Mutating a minibinder against an FHA domain

The starting design is a 72-residue minibinder that lays three strands and its tail against a surface made mostly of loops. Its target is a PNK FHA domain-containing protein from Euteleostomi.

Target sequence: MPGFELEQVDGVGGSGSPIHLPDGETVLGRGPFLGVNDKRVSRNHSILENHNGQLRLKPTHLNPCFIQTNIVASPQPLEKDQWHCLKEGDIFSLMPGKYVYRVRLKEEDQTLR

Starting design: QEIIKIEAKDPDAIFPISFYIDPDKKKVKAFIFVDSVDEGDYDRAIRAKKKLKKEFKDKGYKPKVIVFLAFD

At the centre, the binder's Phe31, Phe33 and Phe68 cover a patch that includes target Arg40, Phe66, Met95 and Pro96. On one side, binder Tyr20, Lys29 and Ile66 meet target Ser74 through Pro77. On the other, the tail's backbone hydrogen-bonds to target Arg30, Lys39, Arg43 and Asn63. All structures and outcomes here are computed predictions, not measurements. Each round mutates the running best, initially this design, and only a variant that ranks higher replaces it.

What happens when the binder takes Lys29Asn? The ranking is about the same, so lysine stays. The shorter asparagine keeps the hydrogen bonds to target Ser74 and the Pro75 backbone but loses the one to Gln76, while binder Lys64 settles against target Pro77. A positive charge seems dispensable at position 29.

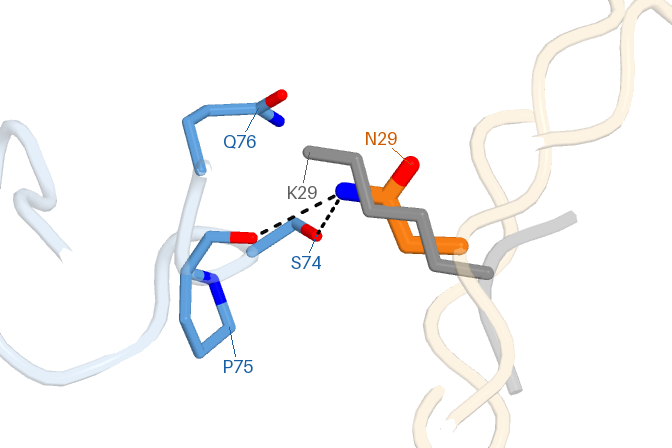
Lys29Asn beside target Ser74, Pro75 and Gln76, with the old side chain gray, the new one orange and target residues blue. Only one of the repeated predictions is pictured each time, with dashes for its possible hydrogen bonds; the text counts only contacts that most of the models share.

How does Phe68Tyr fare? It ranks far lower. Phenylalanine lies among target Arg40, Asn63, Pro64, Phe66, Met95 and Pro96, whereas the tyrosine variant cannot be placed reliably. The only addition is a hydroxyl, which is probably costly to bury in this largely nonpolar site.

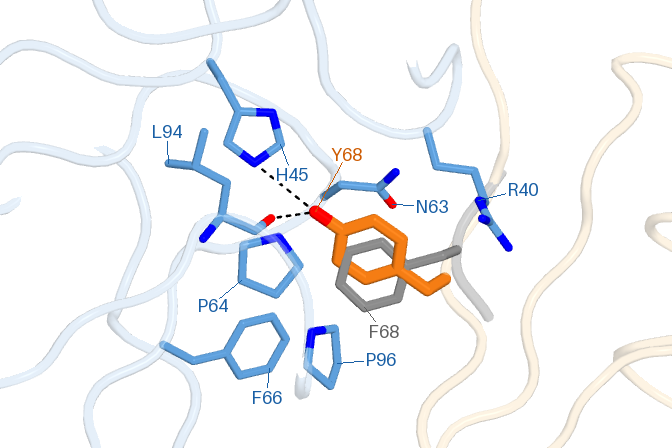
Phe68Tyr among target Arg40, Asn63, Phe66 and Pro96.

What about Phe31Asn/Phe68Glu? Predicted affinity decreases sharply, and no dependable binding arrangement emerges. Both original rings touch target Phe66 and Pro96, which an amide and a charged carboxylate would presumably cover poorly. The loss cannot be divided between the two mutations.

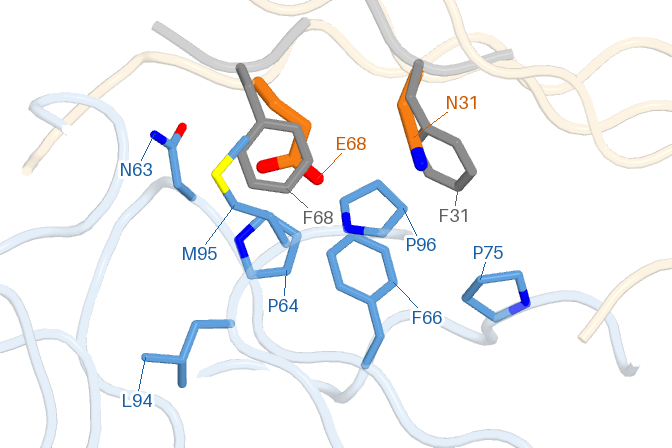
Phe31Asn/Phe68Glu laid onto the earlier design's pose, near target Phe66, Pro75 and Pro96.

What does Phe71Gln do in the tail? The modelled interface deteriorates. Glutamine keeps the backbone pairing with target Lys39, touches Ser42 and hydrogen-bonds to His61, where the ring used to rest. However, its backbone bond to target Arg30 disappears, and target Lys39 loses its contact with binder Ala70 and its salt bridge with binder Asp72. The ring may help seat the whole tail.

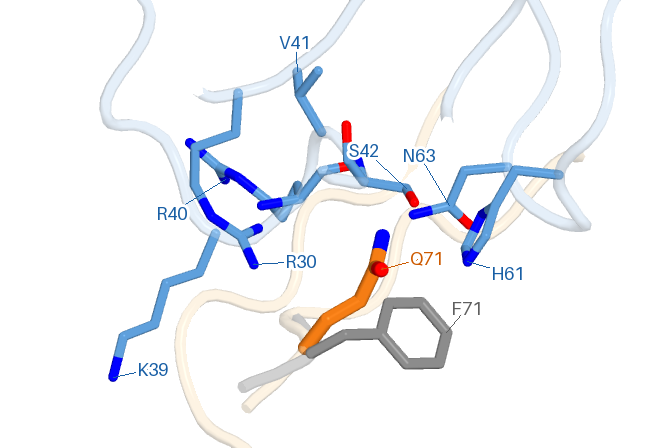
Phe71Gln near target Arg30, Lys39, Ser42 and His61.

Where does Val34Trp, on the third strand, rank? Lower than the running best. Neither side chain does more than graze target Arg40. Binder Ile3 gains contact with target Ser74, but binder Ala70 leaves target Lys39 and binder Phe71 loses its bond to target Arg30, suggesting that the bulk disturbs the tail indirectly.

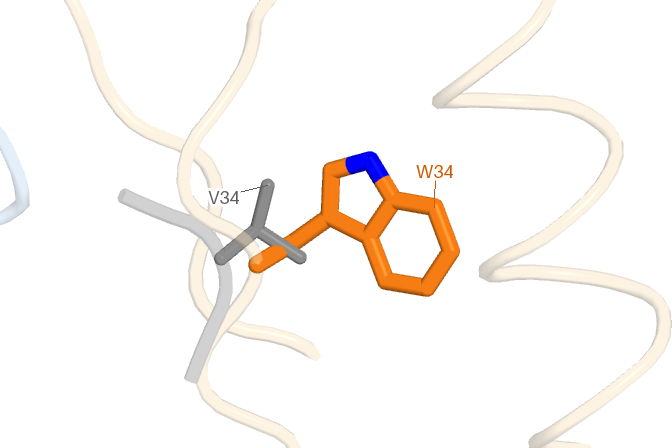
Val34Trp, with no target residue close enough to be drawn.

What follows from Lys64Trp/Phe68Ser? Predicted affinity decreases, and the binder's placement becomes uncertain. Lys64 only brushes target Pro77, while Phe68 fills the central patch. Trading that ring for a small polar serine is the likelier cause, though neither mutation is tested alone.

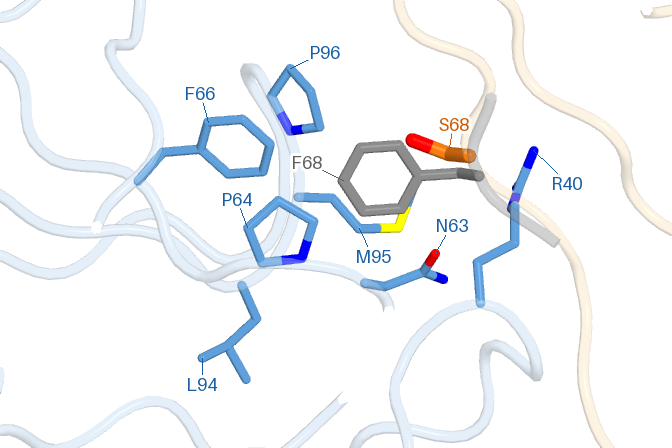
Phe68Ser among target Arg40, Asn63, Phe66 and Pro96.

And from Lys64Phe/Ala70Trp? The ranking holds roughly level, and neither is kept. Phenylalanine rests against target Pro77, and tryptophan extends alanine's contact with target Lys39 to Arg40. Meanwhile, backbone bonds from binder Phe71 to target Arg30 and binder Asp72 to target Arg43 vanish, perhaps cancelling the added packing.

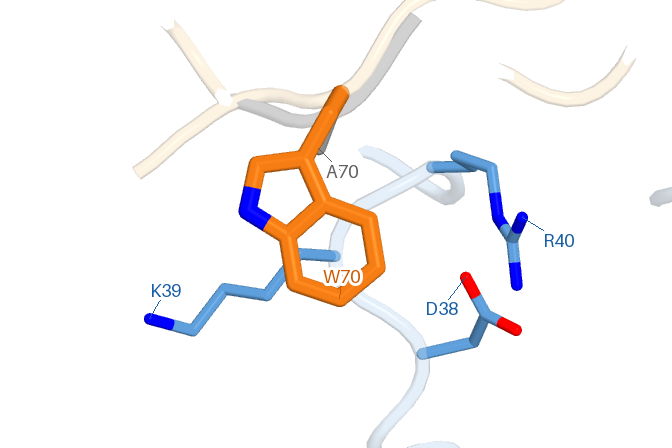
Ala70Trp beside target Asp38, Lys39 and Arg40.

How does the design respond to Phe31Leu? The modelled interface deteriorates severely. The original ring, on the third strand, spans target Phe66 and Pro96; with leucine, no trustworthy pose is found. Being nonpolar is apparently insufficient here, and a flat aromatic face may be what suits those two target rings.

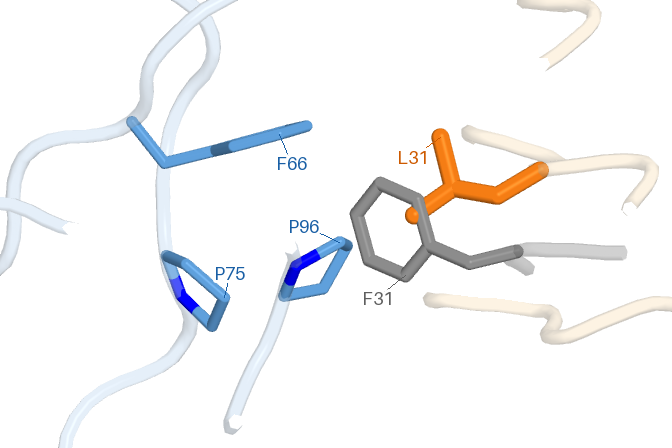
Phe31Leu near target Phe66, Pro75 and Pro96.

What is the effect of Tyr20Ile, on the second strand? A large decrease in predicted affinity. Tyrosine lies against target Ser74 and Pro75, and the variant offers no reliable pose for comparison. The shorter, branched isoleucine plausibly lacks the reach and shape to cover them.

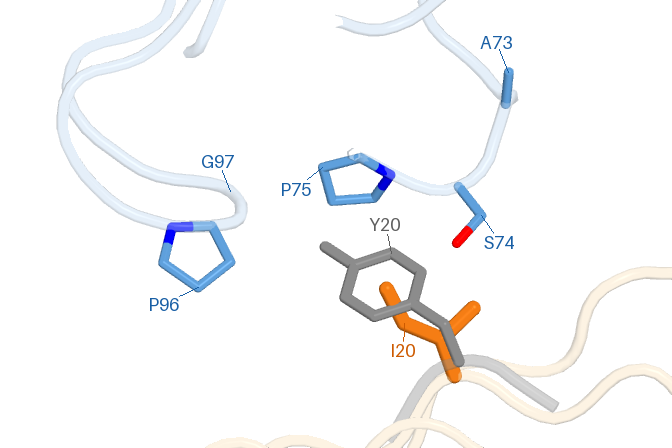
Tyr20Ile near target Ala73, Ser74 and Pro75.

Does Ser18Gln, on the same strand, change anything? The ranking barely moves, so serine remains. Serine has no consistent target contact, and the longer glutamine merely skims target Pro96. Binder Lys29 loses its bond to target Gln76, again at little apparent cost.

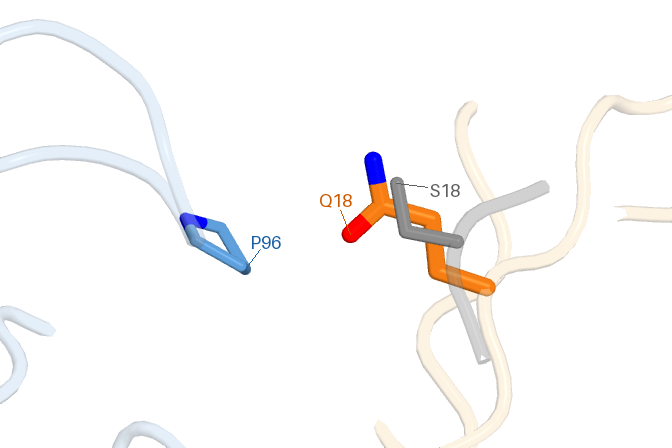
Ser18Gln beside target Pro96.

What happens with Leu69Lys, at the start of the tail? It ranks higher and becomes the running best. Both residues hydrogen-bond to target Asn63 through the backbone, so the contacts do not explain the gain. Lysine may simply suit a position where the side chain has no packing role on the target.

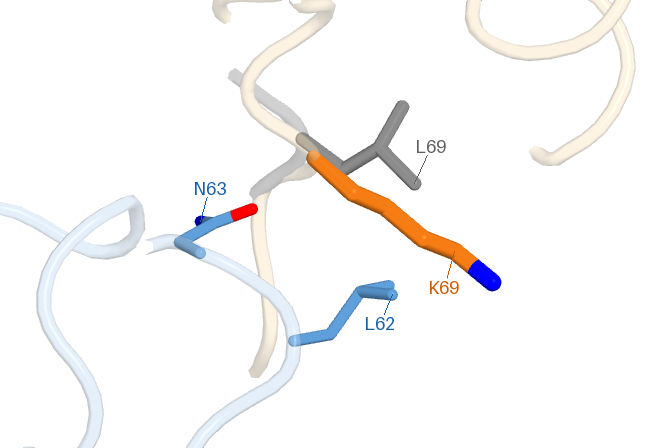
Leu69Lys beside target Leu62 and Asn63.

How does Phe68Leu fare? The modelled interface improves, and leucine is carried forward with Lys69. It retains target Arg40, Asn63 and Pro96 while giving up Pro64, Phe66 and Met95. Binder Ile66 also leaves target Pro64, but binder Phe31 now reaches target Pro75, and the backbone of binder Val34 bonds to target Arg40. A smaller side chain that is still nonpolar may let its neighbours settle closer.

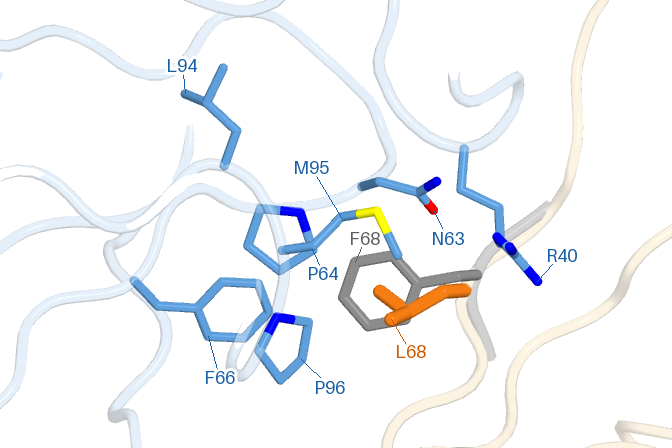
Phe68Leu among target Arg40, Asn63, Phe66 and Pro96.

What about Ala13Gly/Lys29Asn? Predicted affinity increases, and both join the running best. Loop position 13 has no lasting target contact before or after. Asn29 holds target Ser74 and Pro75 but releases Gln76, which now hydrogen-bonds to binder Lys64; binder Val34 loses its bond to target Arg40. Since Lys29Asn alone is neutral in the starting design, the gain could reflect the glycine, the pairing or the changed background.

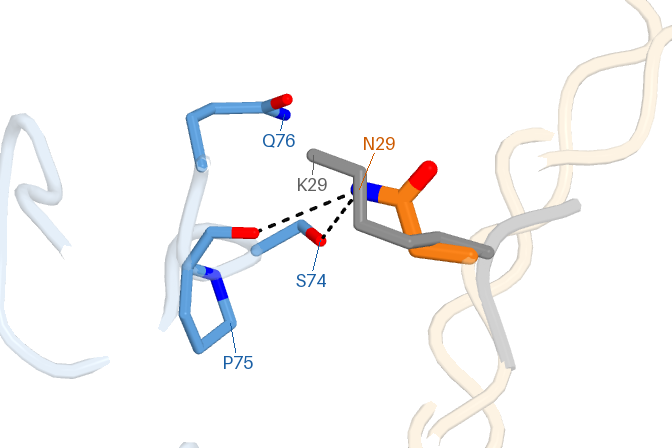
Lys29Asn beside target Ser74, Pro75 and Gln76.

Where does Asn29Gln/Ile66Tyr land? It ranks lower. Glutamine keeps the bond to the target's Pro75 backbone but misses Ser74, while tyrosine touches target Pro77 as isoleucine does. Binder Lys64 loses target Gln76 and Pro77, and a salt bridge from binder Asp35 to target Arg40 breaks. Either larger side chain could be upsetting the fit.

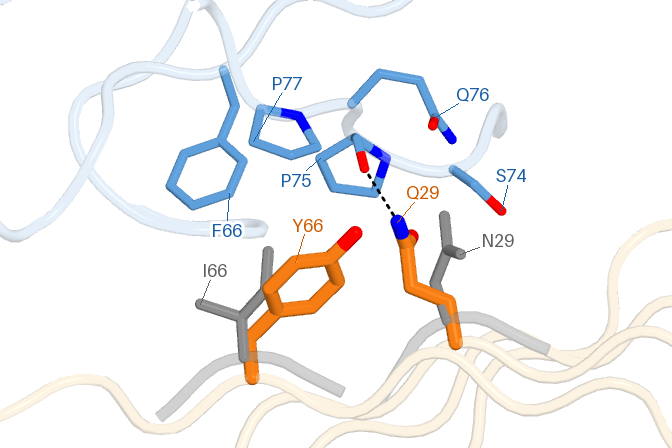
Asn29Gln/Ile66Tyr near target Ser74, Pro75, Gln76 and Pro77.

What does Phe71Thr do? The modelled interface deteriorates. Threonine hydrogen-bonds to target His61 and touches Arg40 and Ser42, but forfeits the Leu62 contact and the backbone bond to Arg30. Binder Asp72 gains a salt bridge to target Arg43, while binder Asp35 and Leu68 lose target Arg40 and Phe66, respectively. As with glutamine, new polar contacts seem a poor exchange for the ring.

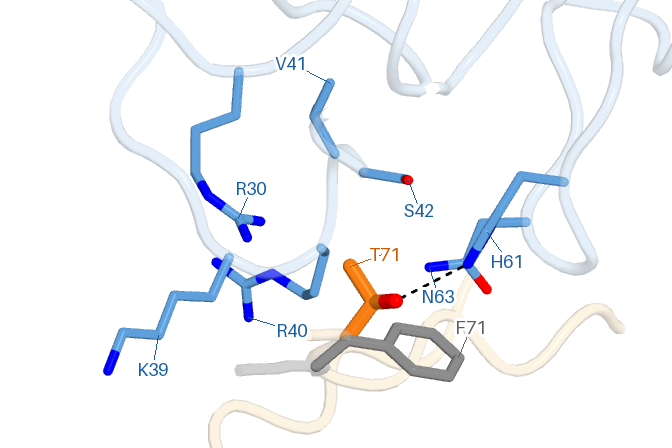
Phe71Thr near target Arg30, Lys39, Ser42 and His61.

How does the design respond to Phe33Met? Predicted affinity is essentially unchanged, and phenylalanine stays. From the third strand, methionine still touches target Arg40 and Met95 but no longer Pro96, and binder Leu68 slips off target Phe66. A flexible nonpolar chain appears able to do most of this ring's work.

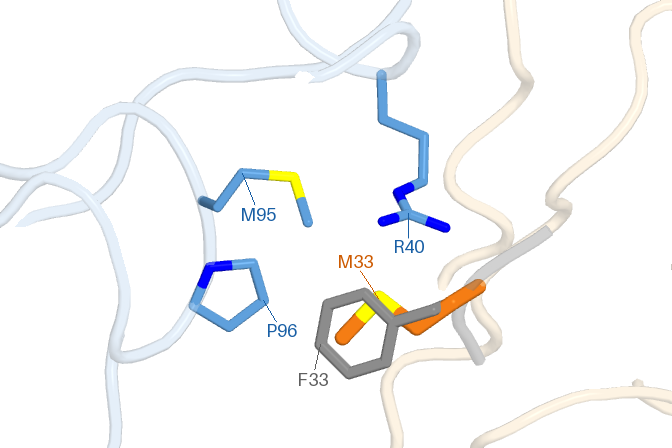
Phe33Met beside target Arg40, Met95 and Pro96.

What follows from Tyr20Phe? The variant ranks lower. The ring still lies on target Ser74 and Pro75, yet binder Phe31 loses target Pro75 and binder Leu68 loses target Phe66. Tyrosine's hydroxyl shows no hydrogen bond to the target, so its contribution may be indirect.

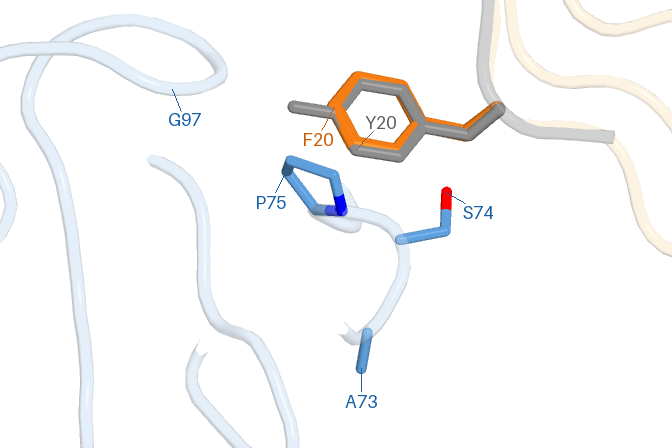
Tyr20Phe near target Ala73, Ser74 and Pro75.

What is the effect of Lys64Arg, on the fourth strand? The two designs rank about equally, so lysine is retained. Both long, positive side chains hydrogen-bond to target Gln76 and lean on Pro77, and they seem interchangeable, although binder Leu68 loses touch with target Phe66.

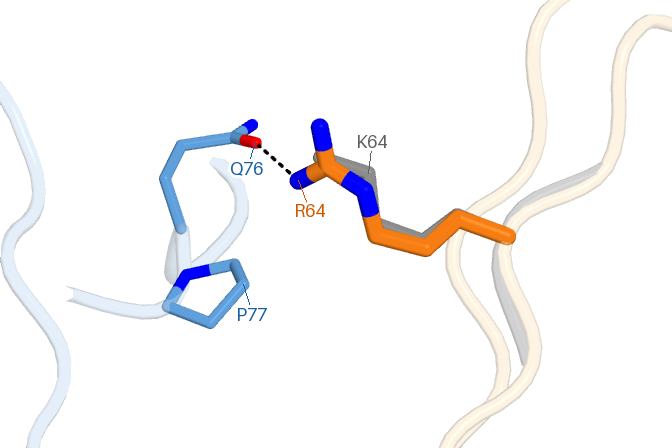
Lys64Arg beside target Gln76 and Pro77.

The overall best carries Ala13Gly/Lys29Asn/Phe68Leu/Leu69Lys. It ranks far higher than the starting design, and its interface is predicted with confidence.

Final design: QEIIKIEAKDPDGIFPISFYIDPDKKKVNAFIFVDSVDEGDYDRAIRAKKKLKKEFKDKGYKPKVIVLKAFD

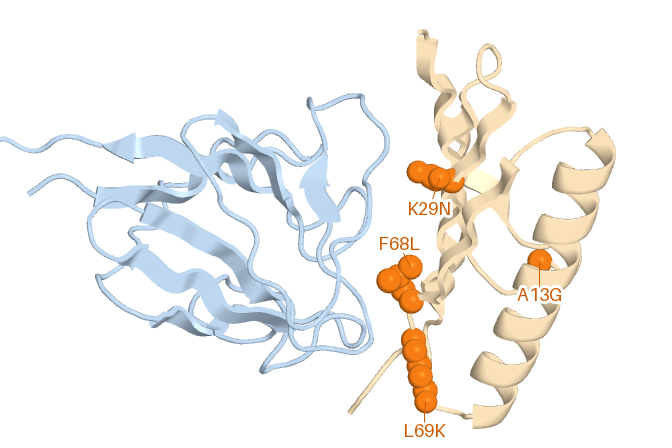
The final complex, with the target pale blue, the binder pale orange and side chains that differ from the start as orange spheres.

What does this target want from a binder? The predictions favor a closely fitted nonpolar centre over target Phe66, Met95 and Pro96. That means phenylalanine at binder position 31, leucine in preference to phenylalanine at 68, and phenylalanine or methionine at 33. Along target Ser74 through Pro77, they favor binder Tyr20 and Ile66 for packing, with Asn29 and lysine or arginine at 64 for hydrogen bonds. In the tail, they favor Lys69, Phe71 against target His61 and Leu62, and a backbone able to bond to target Arg30, Lys39, Arg43 and Asn63.

The predictions argue against polar side chains at binder positions 68 and 71, tryptophan at 34, and replacing Tyr20 even with phenylalanine. They also warn against treating nonpolar positions alike, since the same change from phenylalanine to leucine improves the modelled interface at 68 and severely weakens it at 31.